The target is an acylphosphatase from the Parcubacteria group.

Target sequence: MRKRVKIRVFGRVQGVFFRTNAKTLAQELALSGWVRNKPDGSVGIEVEGDVTALSQFFDWCKQGTRYAKVERIESQEIPCEYSKDFCIL

Starting minibinder sequence: SLSDLKGLSPEMKEYFRKTYAMLKREGNEELLRKMAKVIRLFKEGKKKKGRKAFVKLMNEAEDFLNEVEAQQ

The predicted pose of the binder on its target:
Amino acid sequence: MRKRVKIRVFGRVQGVFFRTNAKTLAQELALSGWVRNKPDGSVGIEVEGDVTALSQFFDWCKQGTRYAKVERIESQEIPCEYSKDFCIL
Amino acid sequence: SLSDLKGLSPEMKEYFRKTYAMLKREGNEELLRKMAKVIRLFKEGKKKKGRKAFVKLMNEAEDFLNEVEAQQ
Repeated sequence: MRKRVKIRVFGRVQGVFFRTNAKTLAQELALSGWVRNKPDGSVGIEVEGDVTALSQFFDWCKQGTRYAKVERIESQEIPCEYSKDFCIL
Repeated sequence: SLSDLKGLSPEMKEYFRKTYAMLKREGNEELLRKMAKVIRLFKEGKKKKGRKAFVKLMNEAEDFLNEVEAQQ
């Protein structure tokens, strides 16, 4: 089953290579989408693919990198775009 | 030096050091100059400004290093 999810990660999540590690994991799980830093200090993500892979990716976002402190996550299912790659924006 | 980064955890100091080594290897003089500025802010006791500059610098370093990796 293919889904697309919009995720917003809050906390000490910038300056800790969150985006780099999110891209690595998404590629390992064959997920597509993007990740970017937001001006308010949060990290924004759209991620698309198999629901099992999405669950694993989301669970990682709860922890982040070893230097991150994830305080809150917001998520919302959105329409698929059938994108092919995962990019840092 | 890293001992001057008071207010950063040992883990964040180590991350800063590894980033410095990578930026030096790549020859990014502009970002190395910004790292020196971050150290100066902490040396001057400007911890709030130092932390803000640290986060901004590490974000910029992440962008640069990802660009370098993408070219290989």

All structures and effects on binding described here are computed predictions, not laboratory measurements.

## Candidate 1: Met58His

What does Met58His, in the binder's third helix, do to the starting sequence?

Result: It is predicted to bind worse. Neither version settles reliably on the target, so no contact accounts for the cost of replacing a flexible, greasy side chain with a polar ring. The starting design remains the parent sequence, the best so far and the basis for the next change.

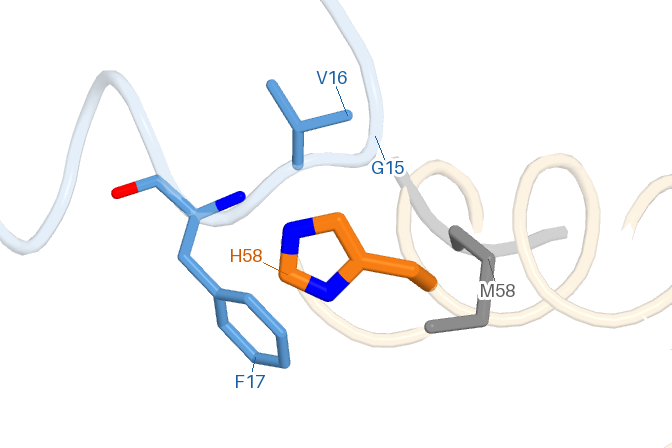
Met58His near target Gly15, Val16 and Phe17, with the old side chain in gray, the new one in orange and target residues in blue. Here and below, any dashes link polar atoms that lie close in one sampled model; the description keeps to bonds found in a majority of the models.

## Candidate 2: Met12Tyr

How does Met12Tyr, in the binder's first helix, fare?

Result: Predicted binding is about the same. The binder's placement is as uncertain with the aromatic ring as with methionine, and the change is dropped.

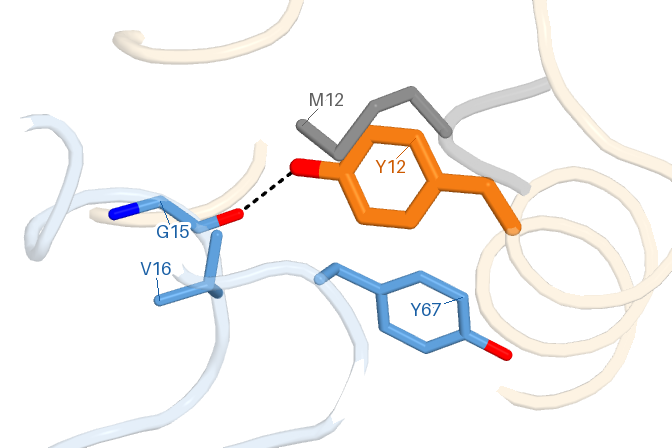
Met12Tyr near target Gly15, Val16 and Tyr67.

## Candidate 3: Glu62Leu/Asn66Val

What happens when Glu62Leu/Asn66Val makes two polar positions in the third helix hydrophobic?

Result: The pair is predicted to bind worse and is discarded. Both positions lose their side-chain hydrogen bonding ability, but there is no dependable complex to inspect, and the effects cannot be separated.

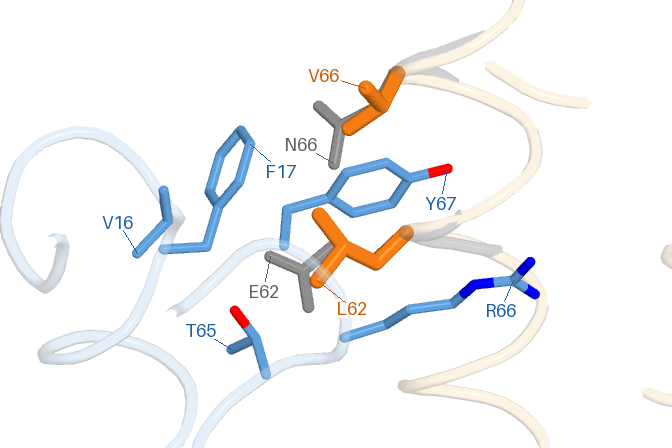
Glu62Leu/Asn66Val near target Val16, Phe17, Arg66 and Tyr67, with the old binder laid onto the new pose.

## Candidate 4: Asn59Ile

What follows from Asn59Ile, which swaps an amide for a branched hydrocarbon in the third helix?

Result: Predicted binding is essentially unchanged, and Asn59 stays. With neither version docking convincingly, this says little about what the position needs in a formed interface.

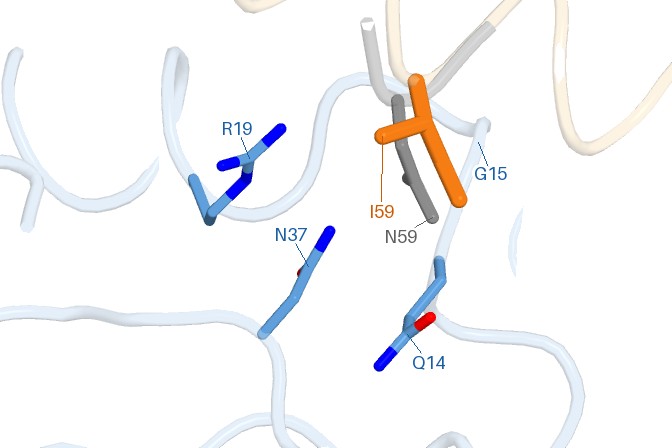
Asn59Ile near target Gln14, Gly15, Arg19 and Asn37.

## Candidate 5: Met12Thr

How does the first helix respond to the smaller, polar side chain of Met12Thr?

Result: The candidate is predicted to bind about as well as the parent sequence, which is retained. As with tyrosine here, no trustworthy binding arrangement emerges.

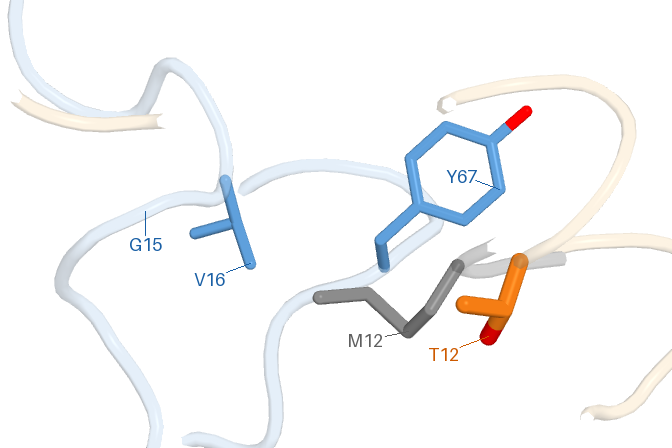
Met12Thr near target Gly15, Val16 and Tyr67.

## Candidate 6: Glu11Trp/Ala70Glu

What does Glu11Trp/Ala70Glu do, with one change in the first helix and one in the third?

Result: It is predicted to bind better and becomes the parent sequence. A defined interface now appears. The binder's Trp11 lies against target Arg12, Val16 and Tyr67, while its Glu70 forms a salt bridge with target Lys23.

A broad indole ring can cover hydrophobic surface, and a carboxylate complements lysine's positive charge. Both plausibly help anchor the binder, but this comparison cannot divide the credit.

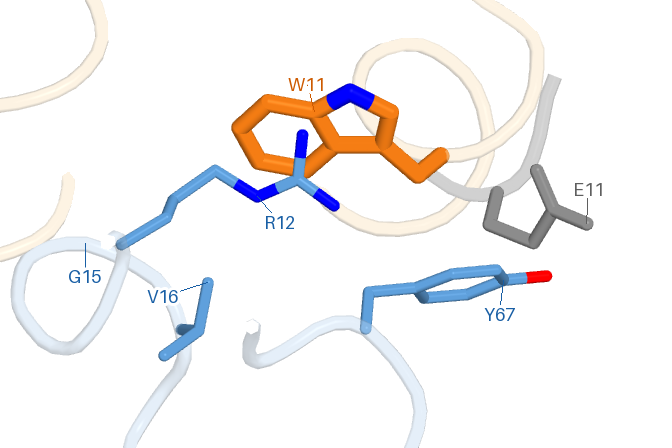
Glu11Trp near target Arg12, Gly15, Val16 and Tyr67.

## Candidate 7: Glu14Gln

What is the effect of Glu14Gln, which removes a charge from the first helix?

Result: The candidate is predicted to bind worse. The binder's Glu14 makes a salt bridge with target Arg66, and both rests against and hydrogen bonds to target Tyr67. Glutamine only grazes Arg66. Because the two side chains are nearly the same shape, the charge is probably what matters. Glu14 stays.

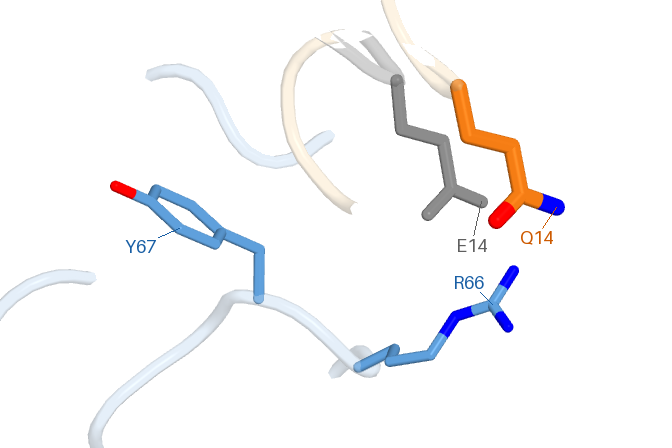
Glu14Gln near target Arg66 and Tyr67.

## Candidate 8: Met58Lys

What happens when Met58Lys puts a positive charge in the third helix?

Result: The candidate is predicted to bind much worse and is dropped. The binder's Met58 nestles against target Gly15, whereas with lysine the complex is no longer reliably placed. Glycine leaves room for a close approach, and burying a charge there is likely costly. A preference for a nonpolar side chain also fits the earlier histidine result.

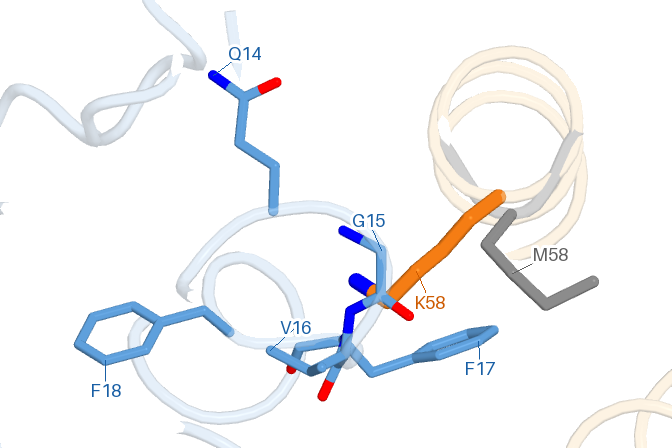
Met58Lys near target Gln14, Gly15, Val16, Phe17 and Phe18, with the variant laid onto the earlier design's pose.

## Candidate 9: Asn66Val

How does Asn66Val, in the third helix, fare on its own?

Result: It is predicted to bind worse, so Asn66 is kept. Valine preserves the contact with target Ile88 but cannot make asparagine's hydrogen bond to target Lys23. Farther along the helix, binder Val55 and Asn59 both lose touch with target Gln14, suggesting that the amide helps keep the whole helix seated.

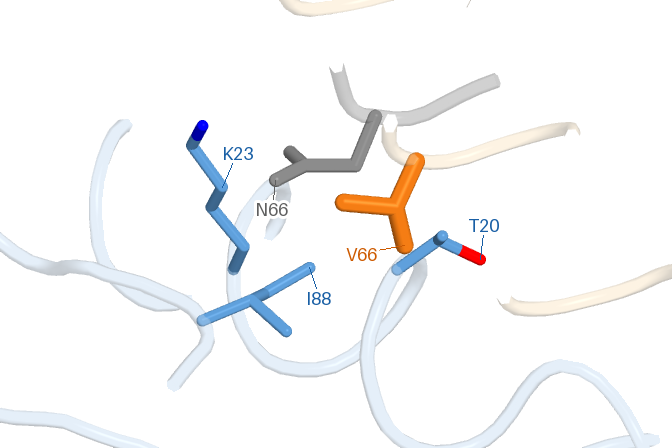
Asn66Val near target Thr20, Lys23 and Ile88.

## Candidate 10: Ser9Glu

What comes of Ser9Glu, in the loop just before the first helix?

Result: This candidate is predicted to bind better and is the new parent sequence. Serine has no consistent contact with the target, and glutamate only brushes target Arg12. Attraction between opposite charges may help, as may an acidic residue stabilizing the start of the helix, but so light a contact does not establish the cause.

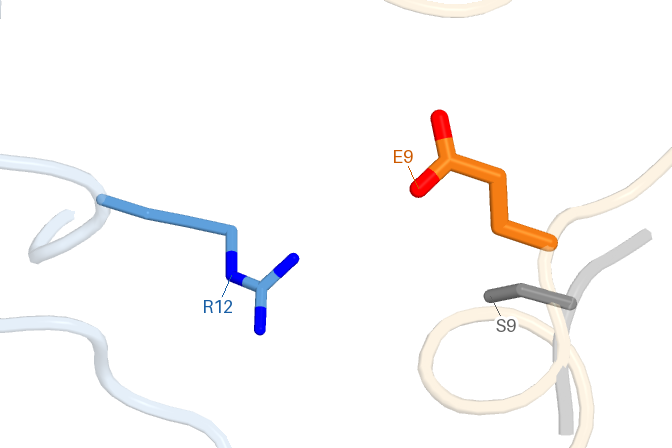
Ser9Glu near target Arg12.

## Candidate 11: Thr19Phe

What does the added bulk of Thr19Phe do in the first helix?

Result: The candidate is predicted to bind much worse and is set aside. The binder's Thr19 just reaches target Phe17, while phenylalanine presses against it. That extra contact does not explain the loss, though the large ring may crowd the space where Phe17 meets the binder's helices.

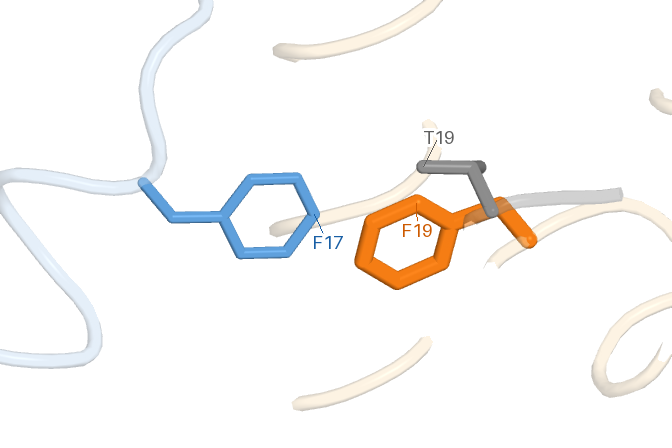
Thr19Phe near target Phe17.

## Candidate 12: Asn59Phe

How does Asn59Phe, in the third helix, compare with the parent sequence?

Result: It is predicted to bind far worse, and Asn59 remains. This binder residue hydrogen bonds to target Gln14, Asn37 and the backbone of Gly15, while its own backbone bonds to target Arg19. With phenylalanine, no reliable arrangement survives.

A bulky ring cannot replace the amide's bonds, which probably explains the loss. Isoleucine may have seemed harmless earlier because there was no settled interface to disrupt.

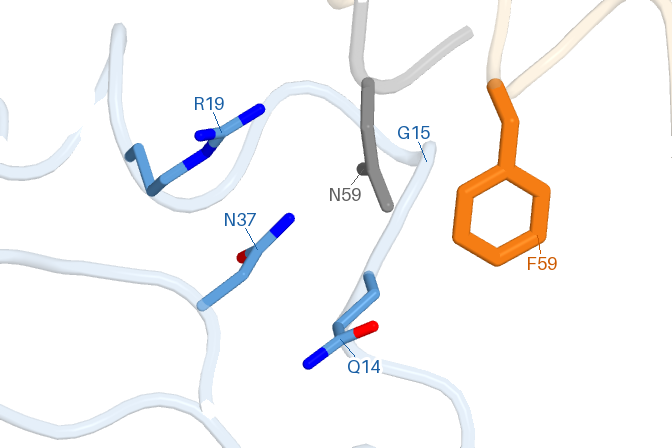
Asn59Phe near target Gln14, Gly15, Arg19 and Asn37.

## Candidate 13: Glu70Ile

What happens with Glu70Ile, near the end of the third helix?

Result: The candidate is predicted to bind worse. The salt bridge to target Lys23 gives way to a faint contact with isoleucine. This supports a role for the negative charge introduced in candidate 6, and Glu70 is retained.

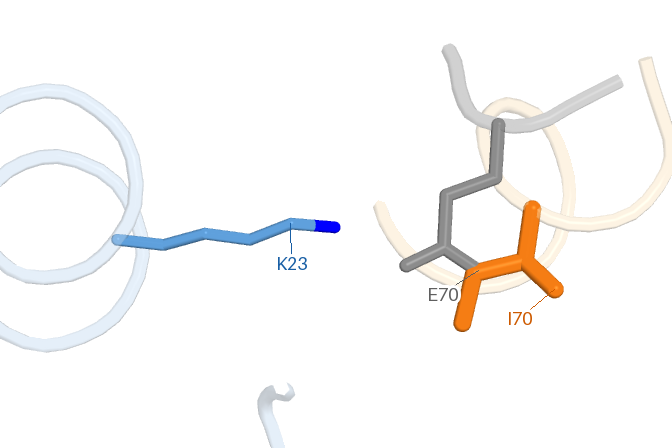
Glu70Ile near target Lys23.

## Candidate 14: Arg51Lys

What is the effect of Arg51Lys, which exchanges one basic residue for another in the third helix?

Result: Predicted binding stays about level. Neither side chain engages the target consistently and the charge is preserved, so little difference is expected. The parent sequence keeps Arg51.

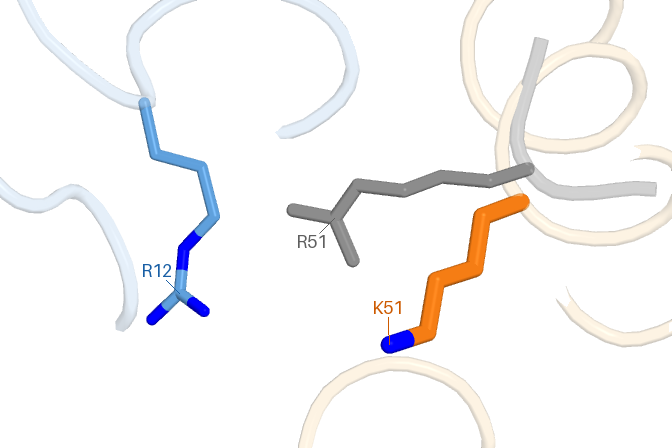
Arg51Lys near target Arg12.

## Candidate 15: Asn59Val/Glu62Lys

How does the double change Asn59Val/Glu62Lys, in the third helix, fare?

Result: It is predicted to bind much worse and is not carried forward. In the parent sequence, binder Glu62 fits against target Phe17, Arg19 and Thr20. It forms a salt bridge with Arg19 and hydrogen bonds to the Thr20 side chain and the backbones of Arg19 and Thr20.

The candidate has no dependable position on the target. Lysine would bring a positive charge to a site suited to a carboxylate, and valine removes the amide of binder Asn59. Either change or both could be responsible.

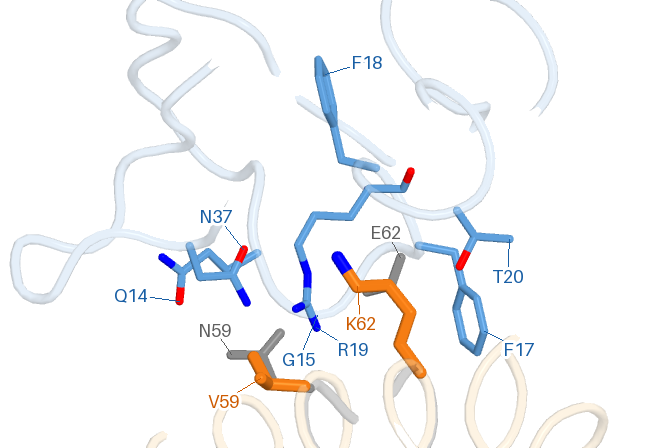
Asn59Val/Glu62Lys near target Gln14, Gly15, Phe17, Arg19, Thr20 and Asn37, with the variant laid onto the earlier design's pose.

## Candidate 16: Asp63Glu

What follows when Asp63Glu lengthens an acidic side chain in the third helix?

Result: The candidate is predicted to bind far worse, so Asp63 stays. Both residues form a salt bridge with target Arg19, and glutamate also leans against it. The contacts therefore do not explain the drop. Possibly the extra methylene disturbs the position of Arg19, which also serves binder Asn59 and Glu62.

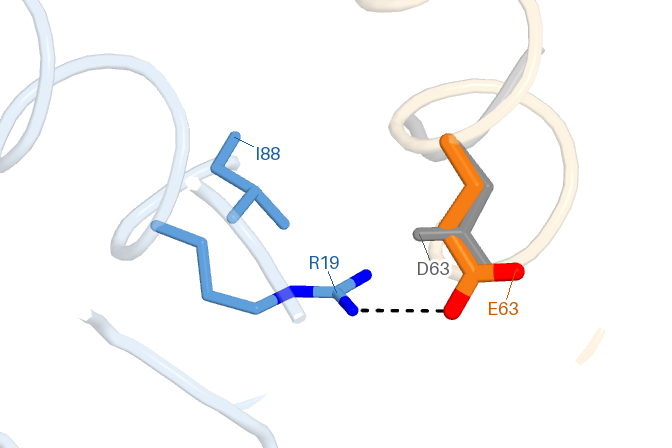
Asp63Glu near target Arg19 and Ile88.

## Candidate 17: Tyr15Leu

What does Tyr15Leu, an aromatic-to-aliphatic change in the first helix, do?

Result: It is predicted to bind much better and takes over as the parent sequence. Leucine keeps tyrosine's contacts with target Val16, Phe17 and Tyr67, while giving up a hydrogen bond to the Val16 backbone. Nearby, binder Lys18 gains a hydrogen bond to target Tyr67.

The smaller side chain may fit this hydrophobic patch more comfortably and let the helix settle closer, outweighing the lost bond.

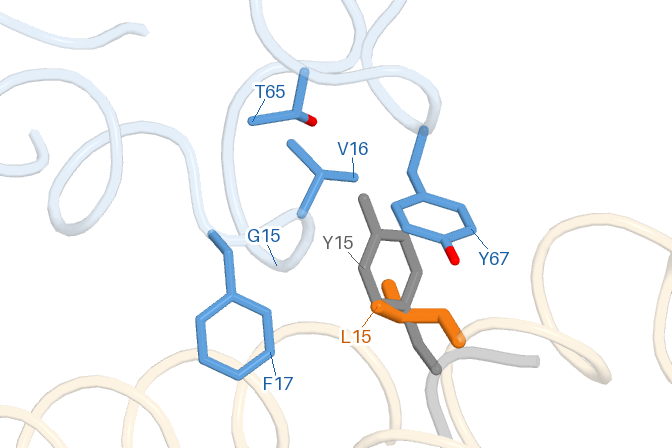
Tyr15Leu near target Gly15, Val16, Phe17 and Tyr67.

## Candidate 18: Met22Trp

How does Met22Trp, farther along the first helix, fare?

Result: The candidate is predicted to bind better and is kept. Methionine touches target Phe17, yet tryptophan makes no lasting contact with the target. Elsewhere, binder Glu62 gains a hydrogen bond to the backbone of target Phe18, and binder Leu65 meets target Thr20.

The binder also loses hydrogen bonds from Lys18 to target Tyr67 and from Asn59 to target Gln14, along with a contact between its Met58 and target Phe17. Tryptophan may act indirectly by shifting the helices, but these mixed changes leave the reason uncertain.

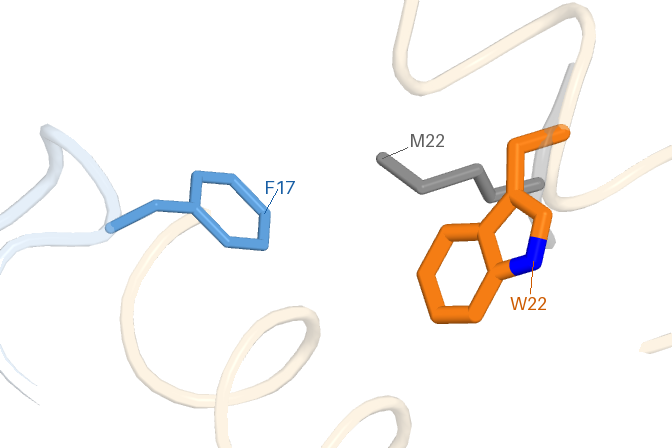
Met22Trp near target Phe17.

## What the predictions favor

The best design overall carries Ser9Glu/Glu11Trp/Tyr15Leu/Met22Trp/Ala70Glu. It is predicted to bind much better than the starting sequence, with a confidently modelled interface.

Final sequence: SLSDLKGLEPWMKELFRKTYAWLKREGNEELLRKMAKVIRLFKEGKKKKGRKAFVKLMNEAEDFLNEVEEQQ

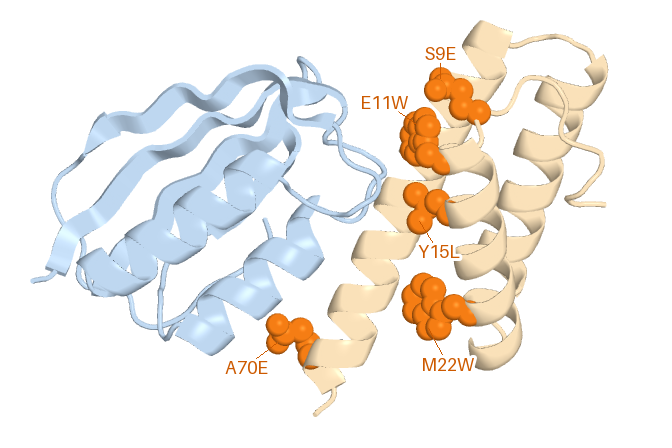
The whole final complex, with the target in pale blue, the binder in pale orange and side chains that differ from the start as orange spheres.

The predictions favor hydrophobic cover for the target's loop residues Gln14 to Phe17 and neighboring Tyr67. From the binder's first helix, Trp11 lies on target Arg12 and Val16, and Leu15 on target Phe17 and Tyr67. From the third, Val55 meets target Gln14, Met58 meets target Gly15, and Leu65 meets target Phe17 and Thr20. Fit appears to count more than bulk, with leucine preferred to tyrosine at binder position 15.

The target's basic residues are matched by acidic ones on the binder: Glu14 for Arg66, Glu62 and Asp63 for Arg19, and Glu70 for Lys23. Binder Glu62 also bonds to the backbone of target Phe18, Arg19 and Thr20. Amides are favored at binder position 59, facing target Gly15 and Asn37, and at 66, facing target Lys23. Binder Glu9 and Trp22 are favored too, for less evident reasons.

The predictions argue against removing the charge at binder positions 14 or 70, lengthening Asp63, and putting phenylalanine at 19. They also disfavor histidine or lysine at 58 and, once the interface has formed, hydrophobic replacements for Asn59 or Asn66.